The target is a PAH domain of Sin3, a transcriptional regulatory protein from Saccharomyces cerevisiae. Its binding site is a largely hydrophobic surface formed by several helices, bordered by charged side chains and an N-terminal loop.

Target sequence: RPLNVKDALSYLEQVKFQFSSRPDIYNLFLDIMKDFKSQAIDTPGVIERVSTLFRGYPILIQGFNTFLPQG

The starting design is a 75-residue minibinder: MSEEEKIKELEEYLEMNKKFRSAVIEYLEENGDVSLNGYEFIQELANLIVIQRFALKTKDPEIMKRFIKEVLGVQ

This is the structural model for those sequences.
């Protein structure tokens, strides 16, 4: 099914919940997204940094990878 | 920290999350939720992070509602 804004909200809440005991990781995620919002990095850059940051949390990587352009 | 203080902090955290979530859902119900490609999804995720941080600072739901419209509506 196509993604929508509610899916983005749900993903943000999932990340926040997963790292509730690791605010350092959550804050790094926020910094990546802030850099994207300010256009300091592009979409491939966000994907690379988020995938690295969430190493060891396959559910979050799988969720984030559903946003990747195919091919 | 006492158990009472921990309970109050949890209640405030949950209330803030409810306000943020409810305000975004209300906006989407009024304006329509949209299909997103991968770039647009990441863009909206970044937008929601901005709104969430603003929600932690404001106690005025009308200011939050206007900010949500400004952030989500100006793309």
């Amino acid at each position: 099914r196509p993604l929508n804004v509610k899916d983005a909200l749900s993903y943000l809440e999932q990340v926040k919940f997963q790292f509730s005991s690791r605010p350092d990781i959550y804050n790094l995620f926020l910094d990546i997204m802030k850099d994207f919002k300010s256009q300091a990095i592009d979409t491939p850059g966000v994907i690379e940094r988020v995938s690295t940051l969430f190493r060891g949390y396959p559910i979050l990587i799988q969720g984030f990878n559903t946003f990747l352009p195919q091919g | 920290m006492s158990e009472e203080e921990k309970i109050k902090e949890l209640e405030e955290y949950l209330e803030m999350n409810k306000k943020f979530r409810s305000a975004v859902i209300e906006y989407l119900e009024e304006n329509g939720d949209v299909s997103l490609n991968g770039y647009e999804f990441i863009q909206e995720l970044a937008n929601l992070i901005v709104i969430q941080r603003f929600a932690l600072k404001t106690k005025d739901p009308e200011i939050m509602k206007r900010f949500i419209k400004e952030v989500l509506g100006v793309q």

All structures and effects on binding described here are computational predictions, not laboratory measurements.

The binder's second helix sets Phe41, Ile42, Leu45, Leu48 and Ile49 against the hydrophobic surface. Its first helix covers target Leu9, and the loop between these helices follows target Leu3 to Lys6. Each variant is made from, and compared with, the current lead, which at first is the starting design.

The first variant changes phenylalanine 20 to lysine, leucine 45 to phenylalanine and glutamine 52 to isoleucine, and it ranks far lower. In the lead, Phe20 on the first helix touches target Leu9, Leu45 nestles among target Tyr11, Leu12, Phe29 and Met33, and Gln52 hydrogen-bonds to target Tyr26. The variant cannot be placed reliably. Adding charge at a hydrophobic contact, crowding the core or losing the hydrogen bond could each be responsible.

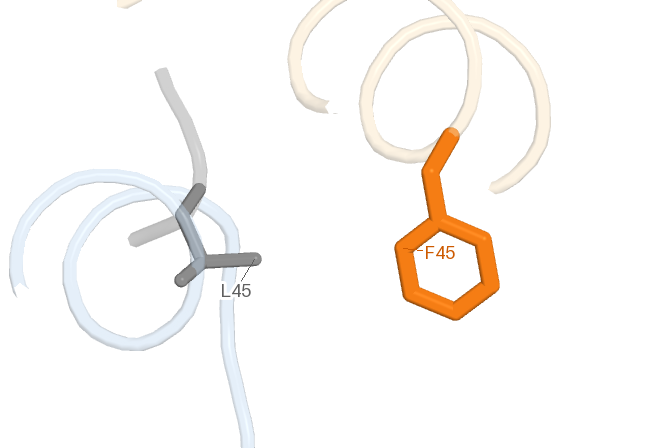
Leucine 45 to phenylalanine, with the earlier binder overlaid on the new pose, the old side chain gray and the new orange; target residues, elsewhere blue, are too distant to appear. In every panel, a dashed line is a polar contact in that particular model; the description keeps to bonds found in a majority of the models.

Mutating glycine 38 to tyrosine, phenylalanine 41 to valine and glutamine 52 to phenylalanine, all on the second helix, brings a large predicted loss. Gly38 previously grazed target Phe67, while Phe41 lay against target Leu3, Asp7, Ala8 and Phe67. No dependable pose emerges. Valine may be too small to replace the ring, or the new aromatics may not fit.

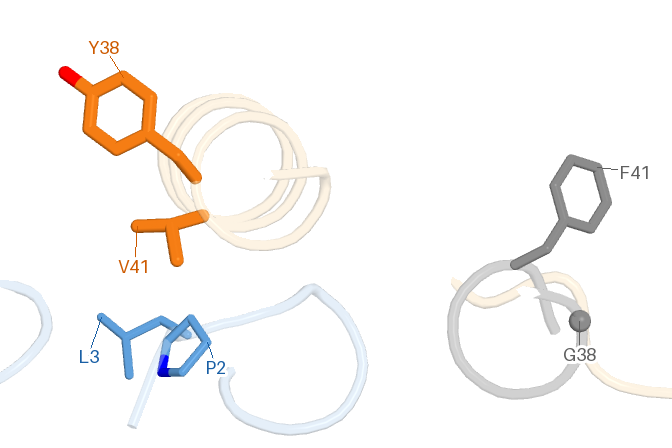
Phenylalanine 41 to valine and glycine 38 to tyrosine near target Pro2 and Leu3, with the earlier binder overlaid on the new pose.

In the binder's loop, aspartate 33 to asparagine leaves the ranking about the same. Both residues hydrogen-bond to the backbone of target Val5 and Lys6, suggesting that these bonds need no negative charge. Packing shifts from target Val5 to Lys6, and binder Gly38 gains a backbone hydrogen bond with target Phe67, without net benefit.

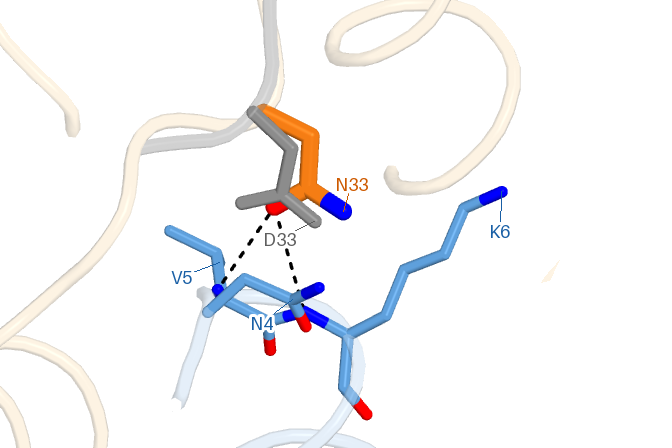
Aspartate 33 to asparagine beside target Asn4, Val5 and Lys6.

Next door, valine 34 to isoleucine makes no appreciable predicted difference. Either side chain only brushes target Leu3, Asn4 and Val5, so the extra carbon apparently finds little to cover.

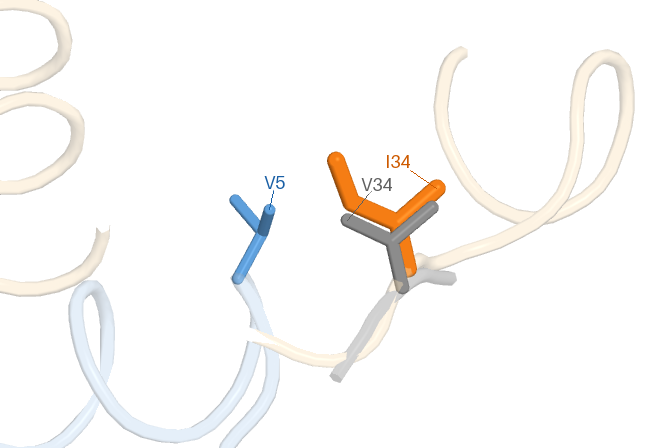
Valine 34 to isoleucine beside target Val5.

With isoleucine 42 to tyrosine, the design ranks level with the lead. Tyrosine keeps the contacts with target Phe36 and Phe64, reaches Thr43, Phe67 and Leu68, and hydrogen-bonds to the target backbone at Phe64 and Leu68. The cost of taking its hydroxyl out of water may offset these additions.

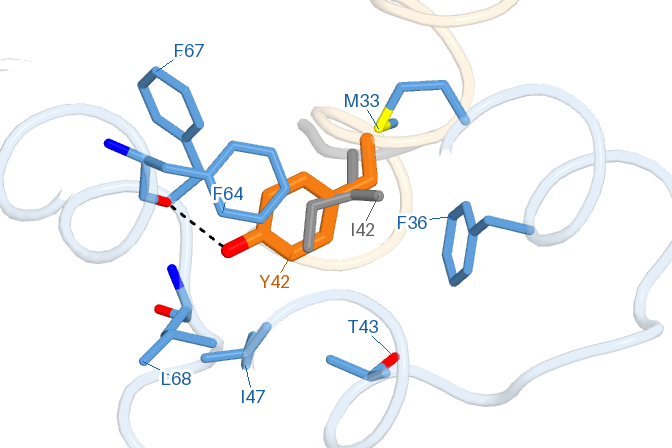
Isoleucine 42 to tyrosine among target residues including Phe36, Thr43, Phe64, Phe67 and Leu68.

A variant combining serine 35 to threonine, phenylalanine 41 to asparagine and leucine 45 to valine is expected to be a much weaker binder. Its placement is uncertain. Loop residue Ser35 only skimmed target Pro2 and Leu3, so shrinking two central hydrophobic residues, and making one polar, is the likelier cause.

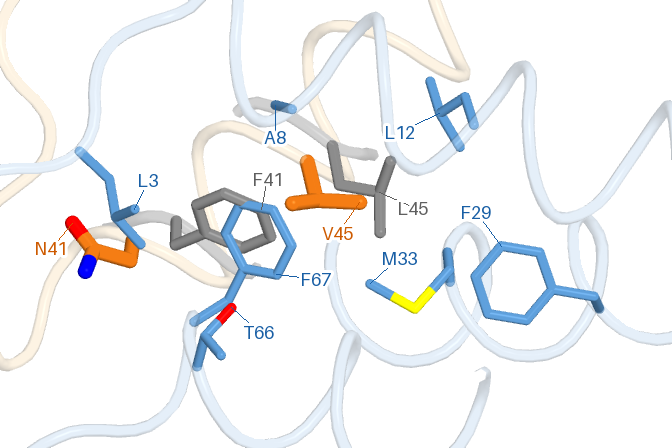
Leucine 45 to valine and phenylalanine 41 to asparagine, with target residues including Leu3, Ala8, Leu12, Met33 and Phe67.

Valine 34 to alanine, leucine 36 to tryptophan and phenylalanine 41 to serine together rank far lower. In the lead, loop residue Leu36 pairs its backbone with target Leu3 and rests against Asn4 and Val5. The variant has no trustworthy pose. Replacing Phe41 again accompanies a large loss, though the other mutations prevent singling it out.

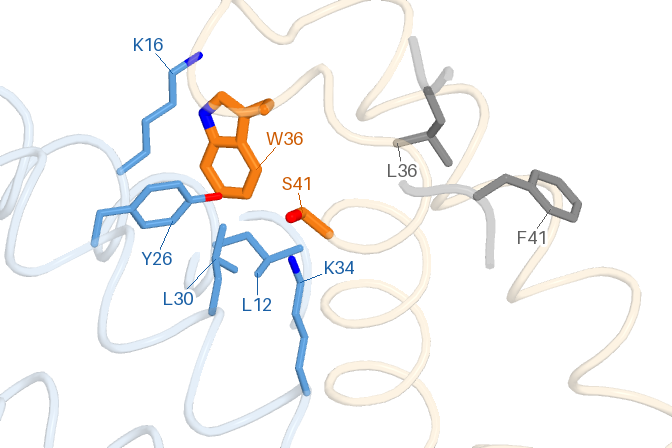
Phenylalanine 41 to serine and leucine 36 to tryptophan, with the earlier binder overlaid on the new pose and target Leu12, Lys16, Tyr26, Leu30 and Lys34 drawn.

Changing glutamate 30 to lysine, aspartate 33 to asparagine and arginine 53 to glutamate yields neither a predicted gain nor a loss. Binder position 30, on the first helix, makes no consistent target contact either way, and Asn33 keeps the bonds to the target backbone. Glu53, on the second helix, forms a salt bridge with target Lys34, while binder Asn17 loses its hydrogen bond to target Lys16. Opposing effects may be cancelling.

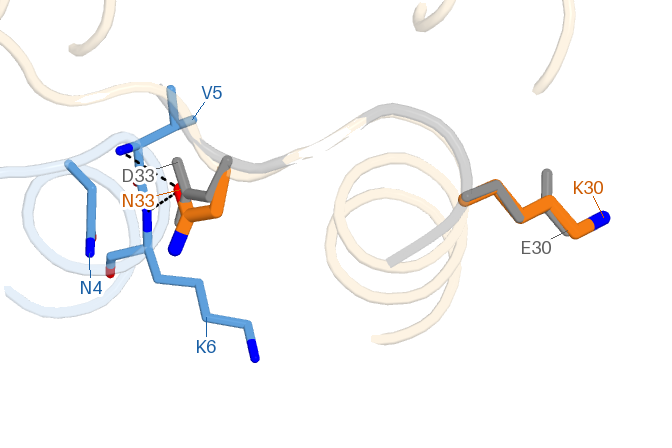
Aspartate 33 to asparagine and glutamate 30 to lysine, with target Asn4, Val5 and Lys6.

Arginine 53 to glutamate on its own gives a predicted gain and becomes the current lead. Arginine made only glancing contact with target Asn27 and Leu30, whereas glutamate lies against target Lys34 and forms a salt bridge with it. Replacing a positive charge with a negative one near this lysine plausibly explains the gain, which the previous variant's other mutations seem to have masked.

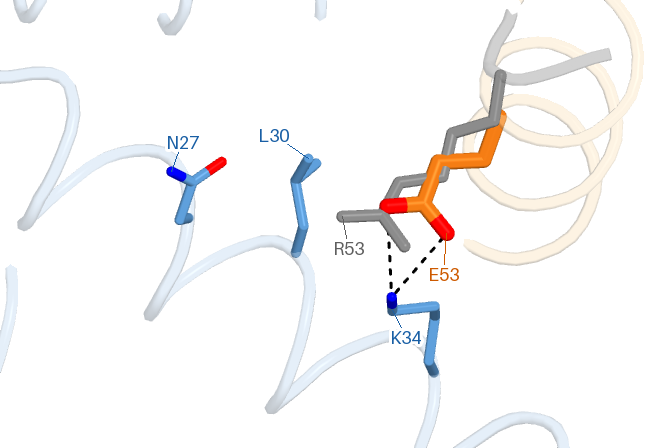
Arginine 53 to glutamate with target Asn27, Leu30 and Lys34.

On the first helix, asparagine 17 to leucine ranks higher and joins Glu53 in the current lead. A hydrogen bond to target Lys16 gives way to a faint touch, so the contacts do not explain the result. Leucine's greater preference for helices may contribute.

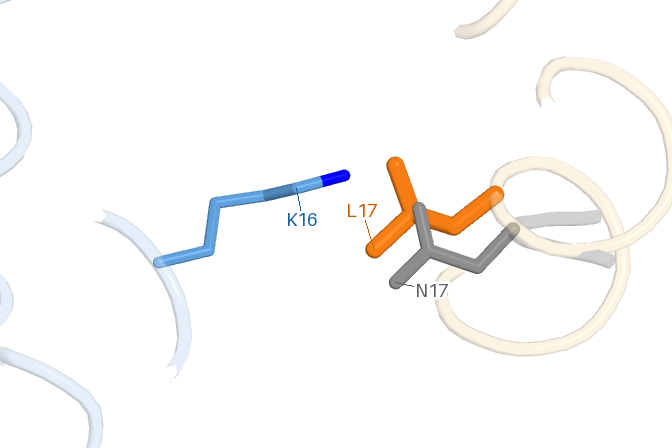
Asparagine 17 to leucine beside target Lys16.

Glutamine 43 to lysine, glutamate 53 to arginine and glutamate 70 to leucine produce a large predicted loss. Binder position 43 loses most of its contact with target Phe36, and position 70, on the third helix, remains off the interface. Arg53 hydrogen-bonds to target Asn27 and touches Leu30, but the salt bridge is gone. That probably contributes, as may the added positive charge facing a lysine-bearing target helix.

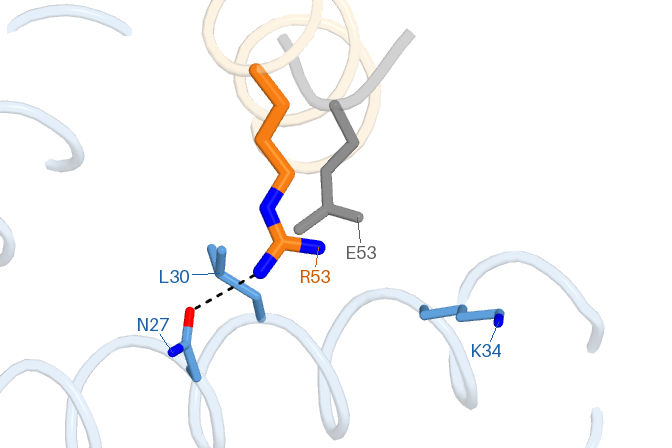
Glutamate 53 to arginine with target Asn27, Leu30 and Lys34.

Aspartate 33 to asparagine, now made alongside Leu17 and Glu53, is expected to give a weaker binder. The bonds to the target backbone persist, but amid other shifts, binder Ile25 loses contact with target Leu9 and binder Glu44 with target Val5. A mutation that was neutral earlier can thus cost something in a different background.

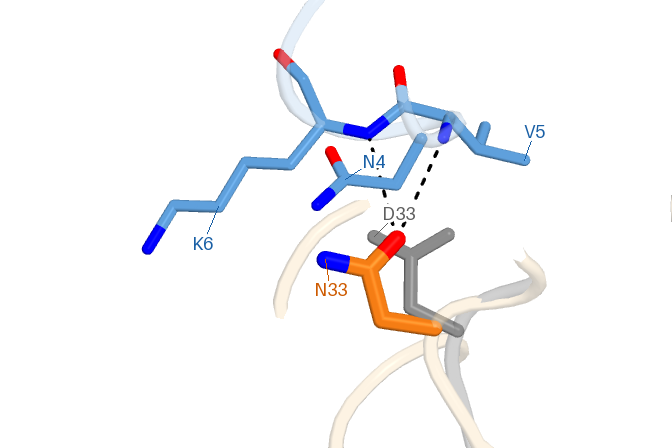
Aspartate 33 to asparagine near target Asn4, Val5 and Lys6.

Valine 34 to proline ranks far lower. Valine had little contact to lose, yet the variant finds no reliable pose. Proline restricts the backbone and may distort the loop in this particular sequence.

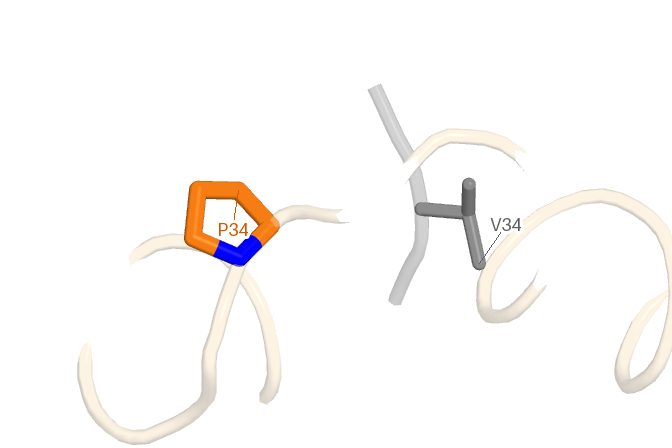
Valine 34 to proline, with the earlier binder overlaid on the new pose and no target residue near enough to draw.

Combining aspartate 33 to asparagine, valine 34 to proline and tyrosine 39 to glutamate gives a slight predicted gain, and all three enter the current lead. Asn33 holds the backbone of target Val5 and Lys6, and Pro34 now rests against target Val5. Early in the second helix, Tyr39 lay against target Thr43 and Pro69; Glu39 keeps the Thr43 contact and adds a hydrogen bond to it. Each loop mutation alone harmed the same lead, so the residues appear to depend on one another, though the contacts do not show how.

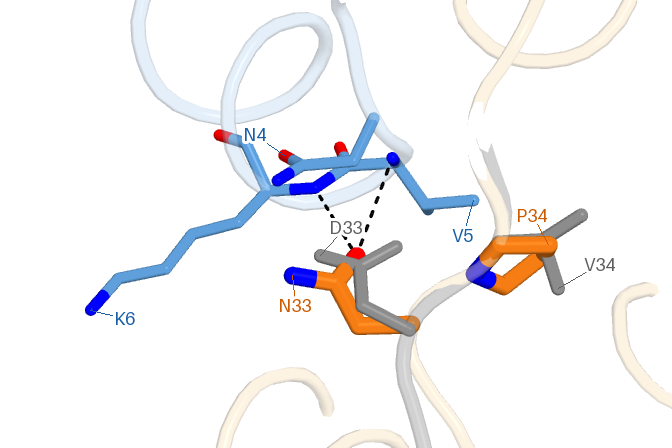
Aspartate 33 to asparagine and valine 34 to proline, with target Asn4, Val5 and Lys6.

Serine 35 to proline ranks about the same and is not kept. Proline settles against target Pro2, which serine only grazed, but binder Asn33 loses its bond to target Lys6 and binder Pro34 its contact with target Val5. The loop seems to trade one hold for another.

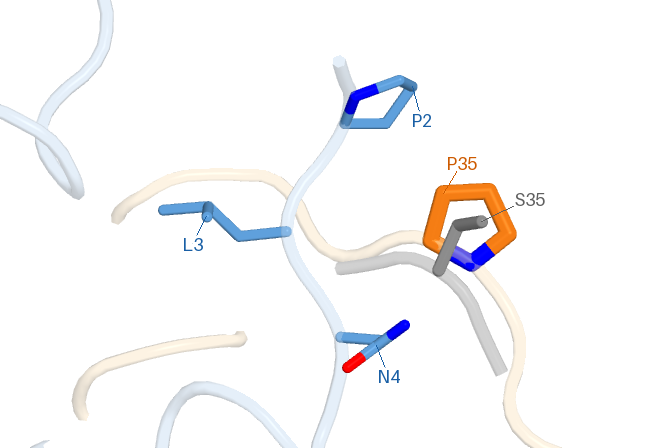
Serine 35 to proline beside target Pro2, Leu3 and Asn4.

The best design carries Leu17, Asn33, Pro34, Glu39 and Glu53. It ranks far higher than the start, and its interface is predicted with confidence.

Final sequence: MSEEEKIKELEEYLEMLKKFRSAVIEYLEENGNPSLNGEEFIQELANLIVIQEFALKTKDPEIMKRFIKEVLGVQ

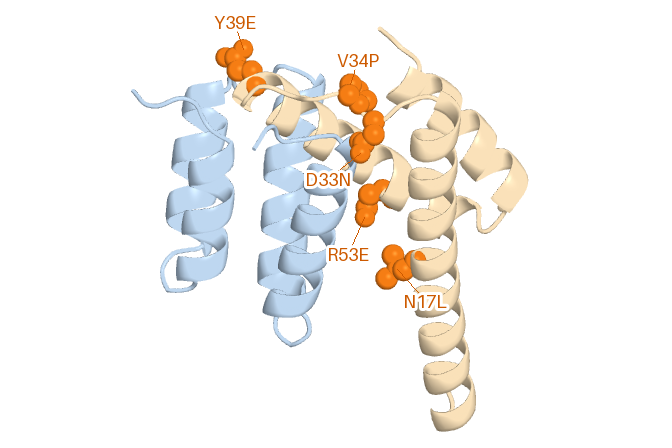
The final complex, with the target pale blue, the binder pale orange and the mutated side chains as orange spheres.

Against this target, the predictions favor a hydrophobic helical face built from binder Phe41, Ile42, Leu45, Leu48 and Ile49, with Phe20, Val24 and Ile25 covering target Leu9. Binder position 42 also accepts tyrosine, without benefit. The clearest individual gains come from glutamate at 53, opposite target Lys34, and helix-friendly leucine at 17.

In the binder's loop, the predictions favor a hydrogen-bond acceptor at 33 and backbone pairing between Leu36 and target Leu3. Asn33 and Pro34 are favored only as a set with Glu39, which bonds to target Thr43. The changes to avoid are proline at 34 by itself, a return to arginine at 53 and, on the evidence of combined mutations only, replacement of Phe41 or Leu45.